User: The target is an ABC transporter, possibly just one domain of it: MGNILEIKDLSKNFKGLKAVDGVSFAVEEGGITGLIGSNGAGKTTVFNMISGVFPPTAGHIIYKNKEITGMKPYHYTSMGIARTFQIMKPLASMSVLDNVASGALYGRKKYKSVKEAKEYAEEILHFTGLYERKDWLPGEMGTPFKKRLELARALATDPDMLLLDEVMAGLNPTETDEAVELIRKINENGTTILLIEHVMRAVANLCQKVVVMHHGEKITEGTPEMVMNDPYVIEIYLGKEEH
The starting binder is a nanobody: QVQLQESGGGLVAAGGSLRLSCAASGNTDSIRITGWYRQAPGKERELVASIFSGGLADYADSVKGRFTISRDNAKNTVYLAMASLKPEDTAVYYCAAAFLGDYGFGELSPDDYDYWGQGTQVTVSS

Modelled complex:
Amino acid sequence: MGNILEIKDLSKNFKGLKAVDGVSFAVEEGGITGLIGSNGAGKTTVFNMISGVFPPTAGHIIYKNKEITGMKPYHYTSMGIARTFQIMKPLASMSVLDNVASGALYGRKKYKSVKEAKEYAEEILHFTGLYERKDWLPGEMGTPFKKRLELARALATDPDMLLLDEVMAGLNPTETDEAVELIRKINENGTTILLIEHVMRAVANLCQKVVVMHHGEKITEGTPEMVMNDPYVIEIYLGKEEH
Amino acid sequence: QVQLQESGGGLVAAGGSLRLSCAASGNTDSIRITGWYRQAPGKERELVASIFSGGLADYADSVKGRFTISRDNAKNTVYLAMASLKPEDTAVYYCAAAFLGDYGFGELSPDDYDYWGQGTQVTVSS
Repeated sequence: MGNILEIKDLSKNFKGLKAVDGVSFAVEEGGITGLIGSNGAGKTTVFNMISGVFPPTAGHIIYKNKEITGMKPYHYTSMGIARTFQIMKPLASMSVLDNVASGALYGRKKYKSVKEAKEYAEEILHFTGLYERKDWLPGEMGTPFKKRLELARALATDPDMLLLDEVMAGLNPTETDEAVELIRKINENGTTILLIEHVMRAVANLCQKVVVMHHGEKITEGTPEMVMNDPYVIEIYLGKEEH
Repeated sequence: QVQLQESGGGLVAAGGSLRLSCAASGNTDSIRITGWYRQAPGKERELVASIFSGGLADYADSVKGRFTISRDNAKNTVYLAMASLKPEDTAVYYCAAAFLGDYGFGELSPDDYDYWGQGTQVTVSS
């Protein structure tokens, strides 16, 4: 399989601060790639540029062999890129089913009716383990199920590539294992995944490739085993991470 | 009423491949999930893989990475591509279909399926 995403010499400056400085990496189609590093390493800034929140200062983002650098978020969805977002005000007042159906309607599939979109949303809810809560409001659910709903809504857009930003934050070990299994199921259904995580056990379990960032730069990349045994990575990230 | 017909079973050497087909006829528009089950002699039927009408699939742990379930809506047919077959895969394979109700994904029991095929034998020799 080739690469679905190529990041080439990507940079972002904020008033002279180089938040991302000449970062290059690729995401293999059908794989799960991790983007790891300490706080302030530039990981979220990279995600924001990929998902069109703001344009890069320099460099290129190539998706499915097409230049997408600087495109707005709406265009990214139509191309099959999805990212998880917190459920905000209008979505918080909608049922779990209507949240997922809105993702289906917003996404790139065309439905004959709202009913058809809701039928697909029901399948998503079964797939993600949310069906028994389909009529709940998001606020009636605890954090693990809210995060699961965010994944379900993103999946409903019919993505080829899914960006996950710390979706396991705040989960206990059992909840983390359940999230890992759901992410694996999504990937096994053909969705390519790029994820930011700090839970190294999950990264080792899920990812085939890991990219390490430090102070806005790429340090190295490789399998989880190679990265976790890299002396430089151990010195700057795994052994010296701030508390 | 829906009828399901399996085909593609047979004898194959270990490491080999087979592709099973489940052709549906009748009132097929109401089917929301299709599953492949298998039953070895003296054992209970077990889920192998399932697929929703919208295309999402799930697999038993024992077959992940070796088996692929897929569907062709134009032909009303669901396929099970089986690769890297092991003697432990020897069983009668059944196709089953259901309307989607208050079931959780992967939690359907055989009793929850509305329609069943006759089964097709898969034998994997060592």
Where do they meet?

Model: The site is mostly helical, with the target's Glu119, Glu122, Glu123, His126 and Phe127 on one stretch and Lys185, Glu188 and Asn189 on another. The binder reaches it mainly through its CDR loops, and I number residues sequentially along each chain. All structures and outcomes here are computed, not measured: they are presumably reasonable guesses from a prediction model.

User: What happens in a mutant with R32E and D58E?

Model: It is far less likely to bind, by the model. In CDR1, the binder's Arg32 forms salt bridges with the target's Glu122 and Glu123 and hydrogen-bonds to the Glu119 backbone, while Asp58 in CDR2 rests against the target's Lys185. The mutant has no reliable placement. Charge reversal beside those glutamates is the likely problem, though neither replacement is tested alone.

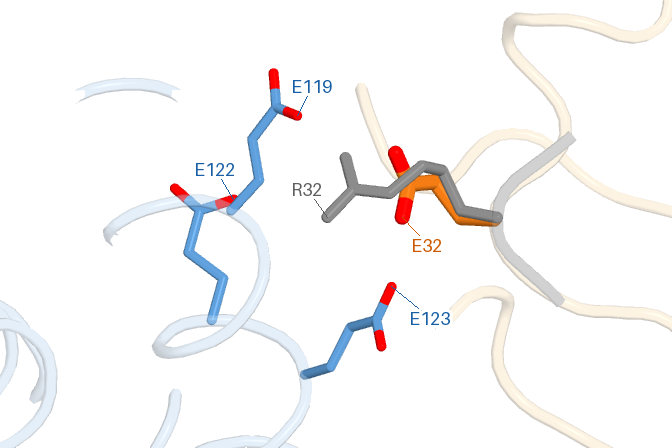
R32E overlaid on the earlier pose, with the old side chain gray, the new one orange, and the target's Glu119, Glu122 and Glu123 blue. Only one of the repeated predictions is pictured each time, with dashes for its possible hydrogen bonds; the description keeps to bonds found in a majority of the models.

User: And G54I with G101L?

Model: Predicted affinity is much lower. The binder's Gly54 in CDR2 and Gly101 in CDR3 make backbone hydrogen bonds to the target's Glu123 and His126, respectively. With both enlarged, no convincing complex emerges. Added bulk may disturb one of these close approaches, but this pair cannot show which.

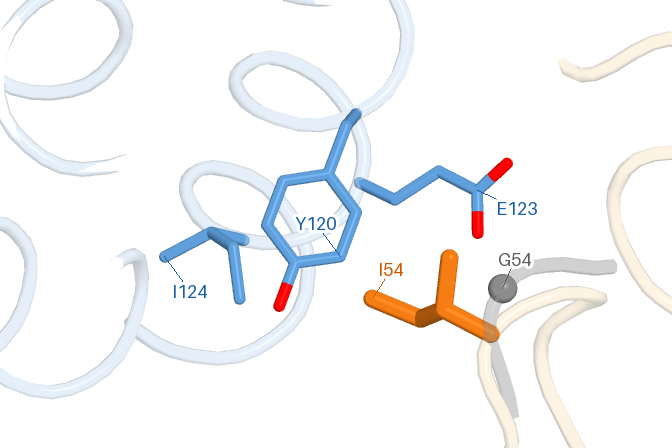
G54I beside the target's Tyr120, Glu123 and Ile124.

User: How about F52Y and E107Q?

Model: These are predicted to strengthen binding, and the mutant becomes the best design so far. In CDR2, Tyr52 keeps phenylalanine's contacts with the target's Glu123 and His126, reaches Phe127 and adds a hydrogen bond to His126. The binder's Leu100 also meets the target's Tyr131, although Gly101 loses its hydrogen bond. Position 107 in CDR3 makes no lasting contact either way, so the new hydroxyl is a plausible explanation, though shedding a negative charge could also help.

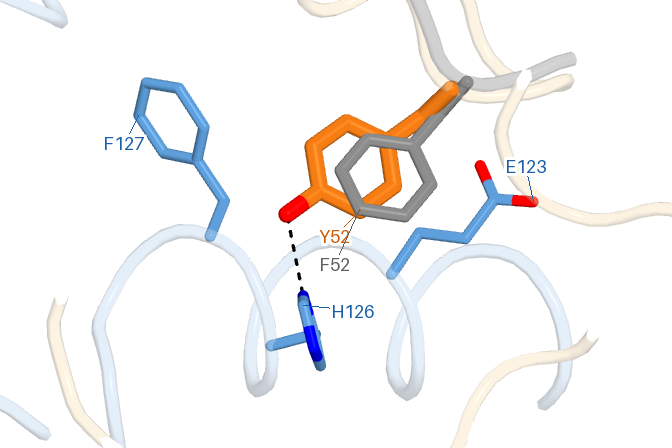
F52Y with the target's Glu123, His126 and Phe127.

User: Building on that, what do R32K, Y52Q and F105Y do?

Model: They are predicted to destabilize the complex severely, and the model cannot settle on a pose. Lys32 keeps the charge but lacks arginine's broad hydrogen-bonding group, while Gln52 gives up the ring against the target's His126. Phe105 in CDR3, which by now lies on the target's Thr128, Gly129 and Arg148, gains a hydroxyl. Any of these could contribute.

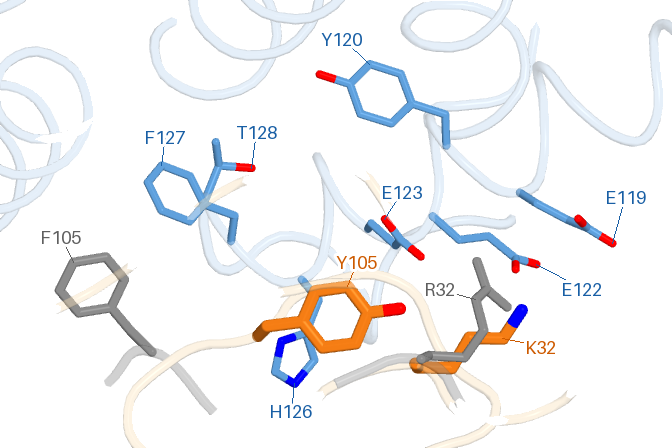
F105Y and R32K overlaid on the earlier pose, near target residues including Glu122, Glu123, Phe127 and Thr128.

User: What about Y52N, L100H and D102F?

Model: That combination is computed to be highly unfavorable, with no dependable pose. It removes the binder's Tyr52 ring and puts a more polar residue where Leu100 in CDR3 covers the target's Glu122, Glu123, His126 and Tyr131. Replacing Asp102 removes a negative charge near the target's Glu132, but any relief is presumably outweighed.

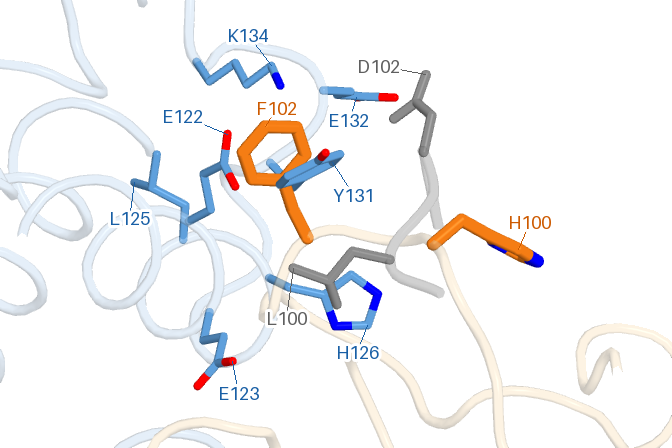
L100H and D102F overlaid on the earlier pose, near target residues including His126, Tyr131 and Glu132.

User: Suppose the mutant carries G101V and D102R.

Model: The model makes it much less likely to bind. The binder's Gly101 only grazes the target's His126 and Tyr131, and Arg102 might be expected to complement Glu132, yet no clear arrangement results. The contacts do not explain this; perhaps the pair alters the shape of CDR3.

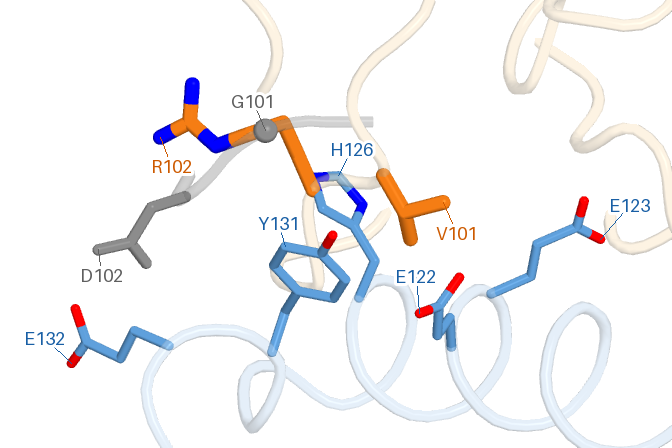
G101V and D102R overlaid on the earlier pose, near target residues including His126, Tyr131 and Glu132.

User: What comes of S53H, L100N and F105W?

Model: Binding is predicted to weaken sharply. Trp105 does add contact with the target's Phe127, including a hydrogen bond to its backbone. However, His53 in CDR2 loses serine's hydrogen bond to the target's Glu123, Asn100 holds none of leucine's contacts, and Tyr52 stops hydrogen-bonding to His126. Losses at the center of the site seem to outweigh the larger ring's gains.

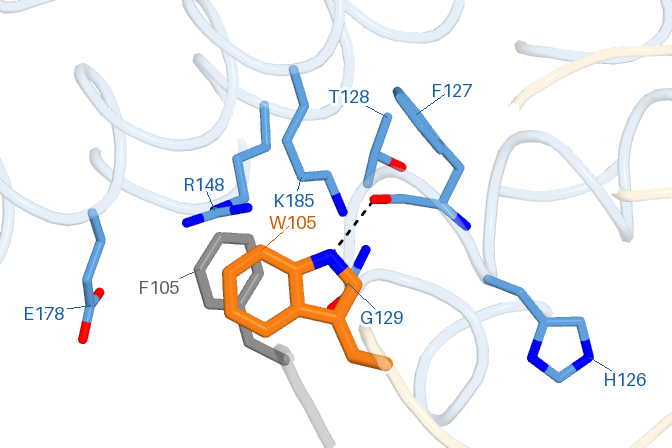
F105W among target residues including Phe127, Thr128, Gly129 and Arg148.

User: And Y52K with Y103Q?

Model: This mutant has far lower predicted affinity and no trustworthy pose. The binder's Tyr52 and, in CDR3, Tyr103 both lie against the target's His126. Flexible polar chains probably cannot reproduce that ring packing, even with a lysine near the acidic Glu123.

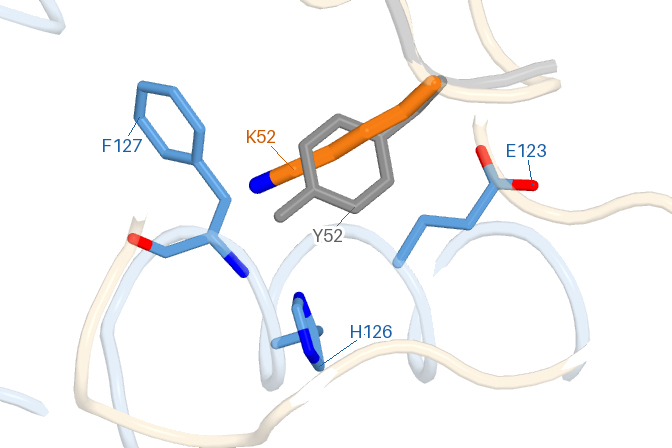
Y52K overlaid on the earlier pose, with the target's Glu123, His126 and Phe127.

User: How do R32K, L100P and Y103E fare?

Model: The model predicts a strongly destabilized complex and leaves the placement uncertain. The binder loses the arginine that grips the target's glutamates, along with the leucine and tyrosine against His126. Proline also restricts the backbone, and Glu103 brings negative charge toward an acidic surface, so several causes are plausible.

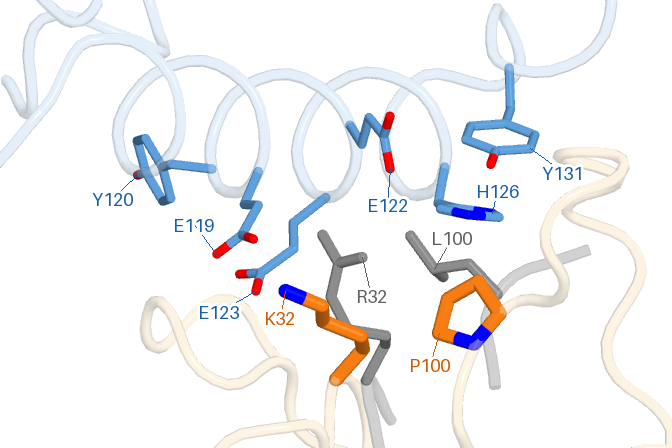
R32K and L100P near target residues including Glu119, Glu122, Glu123 and His126.

User: What about I31V, S53T and A57Y?

Model: Together they are computed to be favorable, giving a new best design so far. In CDR2, Tyr57 retains alanine's backbone hydrogen bond to the target's Asn189, lies against Glu188 and Asn189, and hydrogen-bonds to the Glu188 backbone. Position 31 in CDR1 has no persistent contact before or after, and Thr53 merely brushes the target's Glu123, where serine made a hydrogen bond. Tyrosine's added coverage is the likeliest benefit, though it is not isolated.

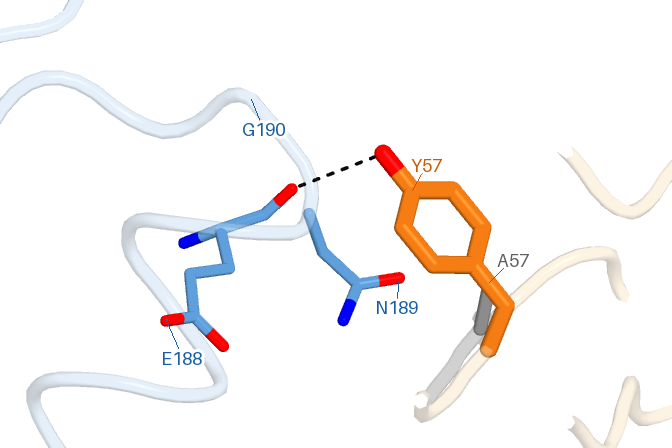
A57Y with the target's Glu188, Asn189 and Gly190.

User: From there, what do Y52N, Y103F and L108M give?

Model: They give a mutant far less likely to bind, by the model, with no well-defined pose. All three original residues touch the target's His126, and Tyr52 now also hydrogen-bonds to the Phe127 backbone. The two CDR3 replacements are conservative, so I suspect the lost ring at 52, as in the earlier mutants lacking it.

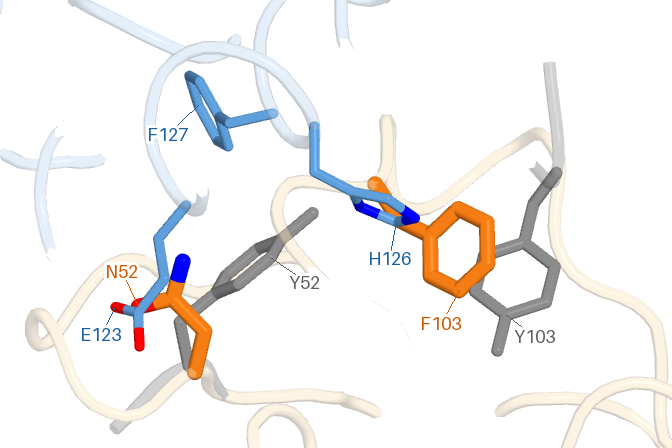
Y103F and Y52N overlaid on the earlier pose, with the target's Glu123, His126 and Phe127.

User: And G101L paired with D102P?

Model: Predicted affinity is higher, so this becomes the best design so far. Where glycine made only glancing contact, Leu101 lies across the target's Glu122, Glu123, His126 and Tyr131. Pro102 trades aspartate's contact with Glu132 for a backbone hydrogen bond to His126, and the binder's Tyr103 gains Tyr131 and Glu132, while Arg32 and Leu100 give up some packing. Proline may shape the loop to present the leucine. G101L fared poorly alongside G54I in the starting design, so its context evidently matters.

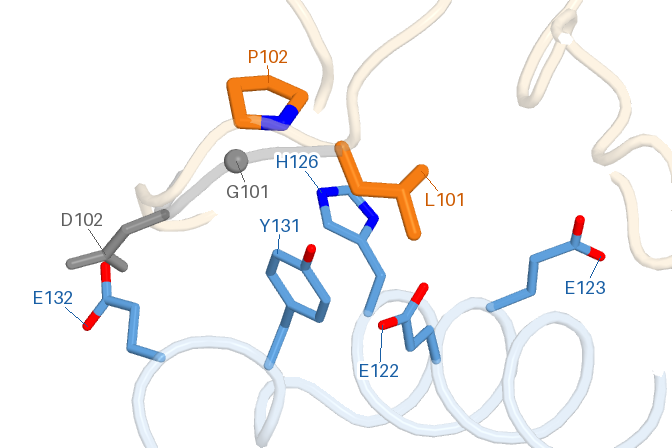
G101L and D102P with the target's Glu122, Glu123, His126, Tyr131 and Glu132.

User: What if G54I, G55P and L108P are added?

Model: They are predicted to weaken binding greatly. Ile54 gains packing on the target's Tyr120, Glu123 and Ile124 but loses glycine's backbone hydrogen bond to Lys109. Pro55, like the glycine before it, hardly engages the target, while Pro108 sits closer against His126 than leucine did. The binder's Thr53 gains hydrogen bonds to Glu123, but Leu56 loses Asn189 and Tyr57 loses its bond to Glu188. Replacing both glycines may distort CDR2, though the contacts hardly explain so large a drop.

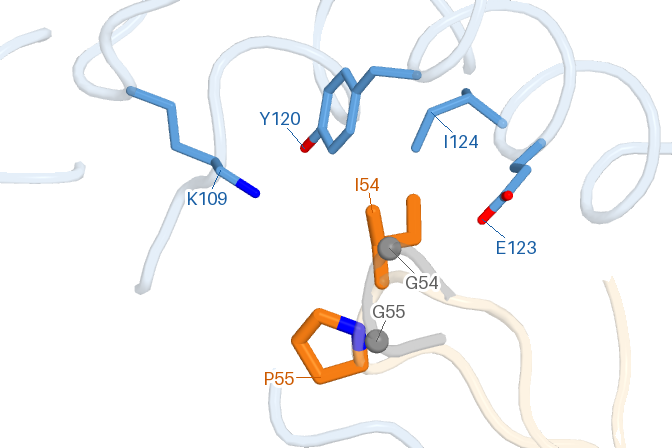
G54I and G55P near the target's Lys109, Tyr120, Glu123 and Ile124.

User: What is the effect of R32N and L101N?

Model: It is computed to be very unfavorable. Asn32 loses the salt bridges and only skims the target's Glu123, while Asn101 keeps just faint contact with His126 and Tyr131. The binder shifts, losing contacts from Leu56 to Ile124, Pro102 to His126 and Tyr103 to Tyr131. Asparagine seems to supply neither arginine's reach and charge nor leucine's nonpolar surface.

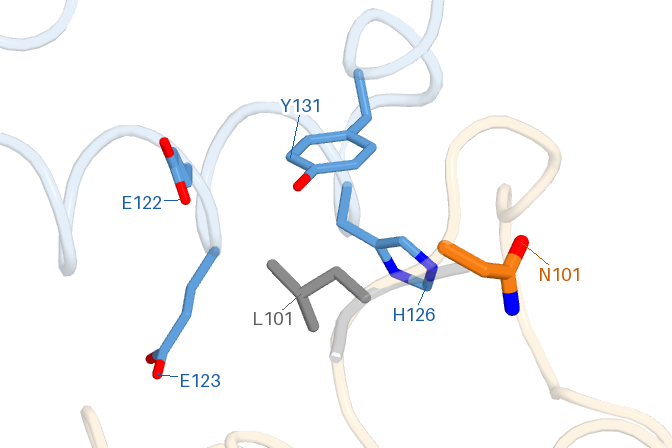
L101N with the target's Glu122, Glu123, His126 and Tyr131.

User: Which design is best overall?

Model: The one carrying I31V, F52Y, S53T, A57Y, G101L, D102P and E107Q has a confidently modelled interface and much higher predicted affinity than the start. Its sequence is: QVQLQESGGGLVAAGGSLRLSCAASGNTDSVRITGWYRQAPGKERELVASIYTGGLYDYADSVKGRFTISRDNAKNTVYLAMASLKPEDTAVYYCAAAFLLPYGFGQLSPDDYDYWGQGTQVTVSS

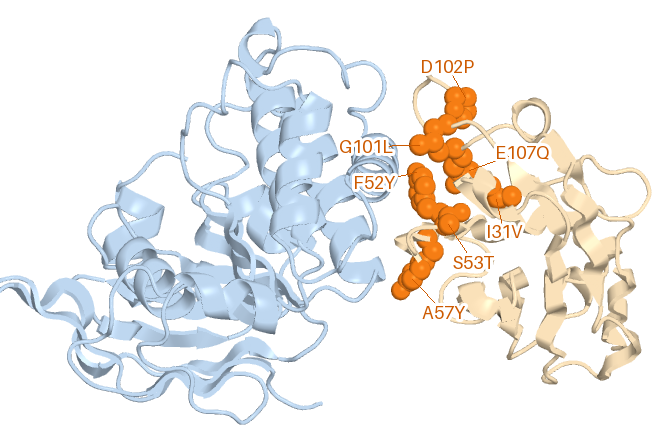
The final complex, with the target pale blue, the binder pale orange and side chains that differ from the start as orange spheres.

User: So what does this target want from a binder?

Model: The predictions favor arginine at binder position 32, facing the target's Glu119, Glu122 and Glu123, and tyrosine at 52, against His126 and Phe127. In CDR2 they also favor glycine at 54, its backbone bonded to the target's Lys109 and Glu123, leucine at 56 over Ile124 and Phe127, and tyrosine at 57 against Glu188 and Asn189. Nearby, the framework's Lys64 forms a salt bridge with the target's Glu188. In CDR3, the favored run is Leu100, Leu101, Pro102 and Tyr103, covering the target's surface around His126 and Tyr131.

They disfavor mutants that replace Arg32, even with lysine, remove the ring at 52, put isoleucine at 54, or swap the CDR3 leucines for polar residues. Every replacement comes with others, so these individual preferences remain inferences.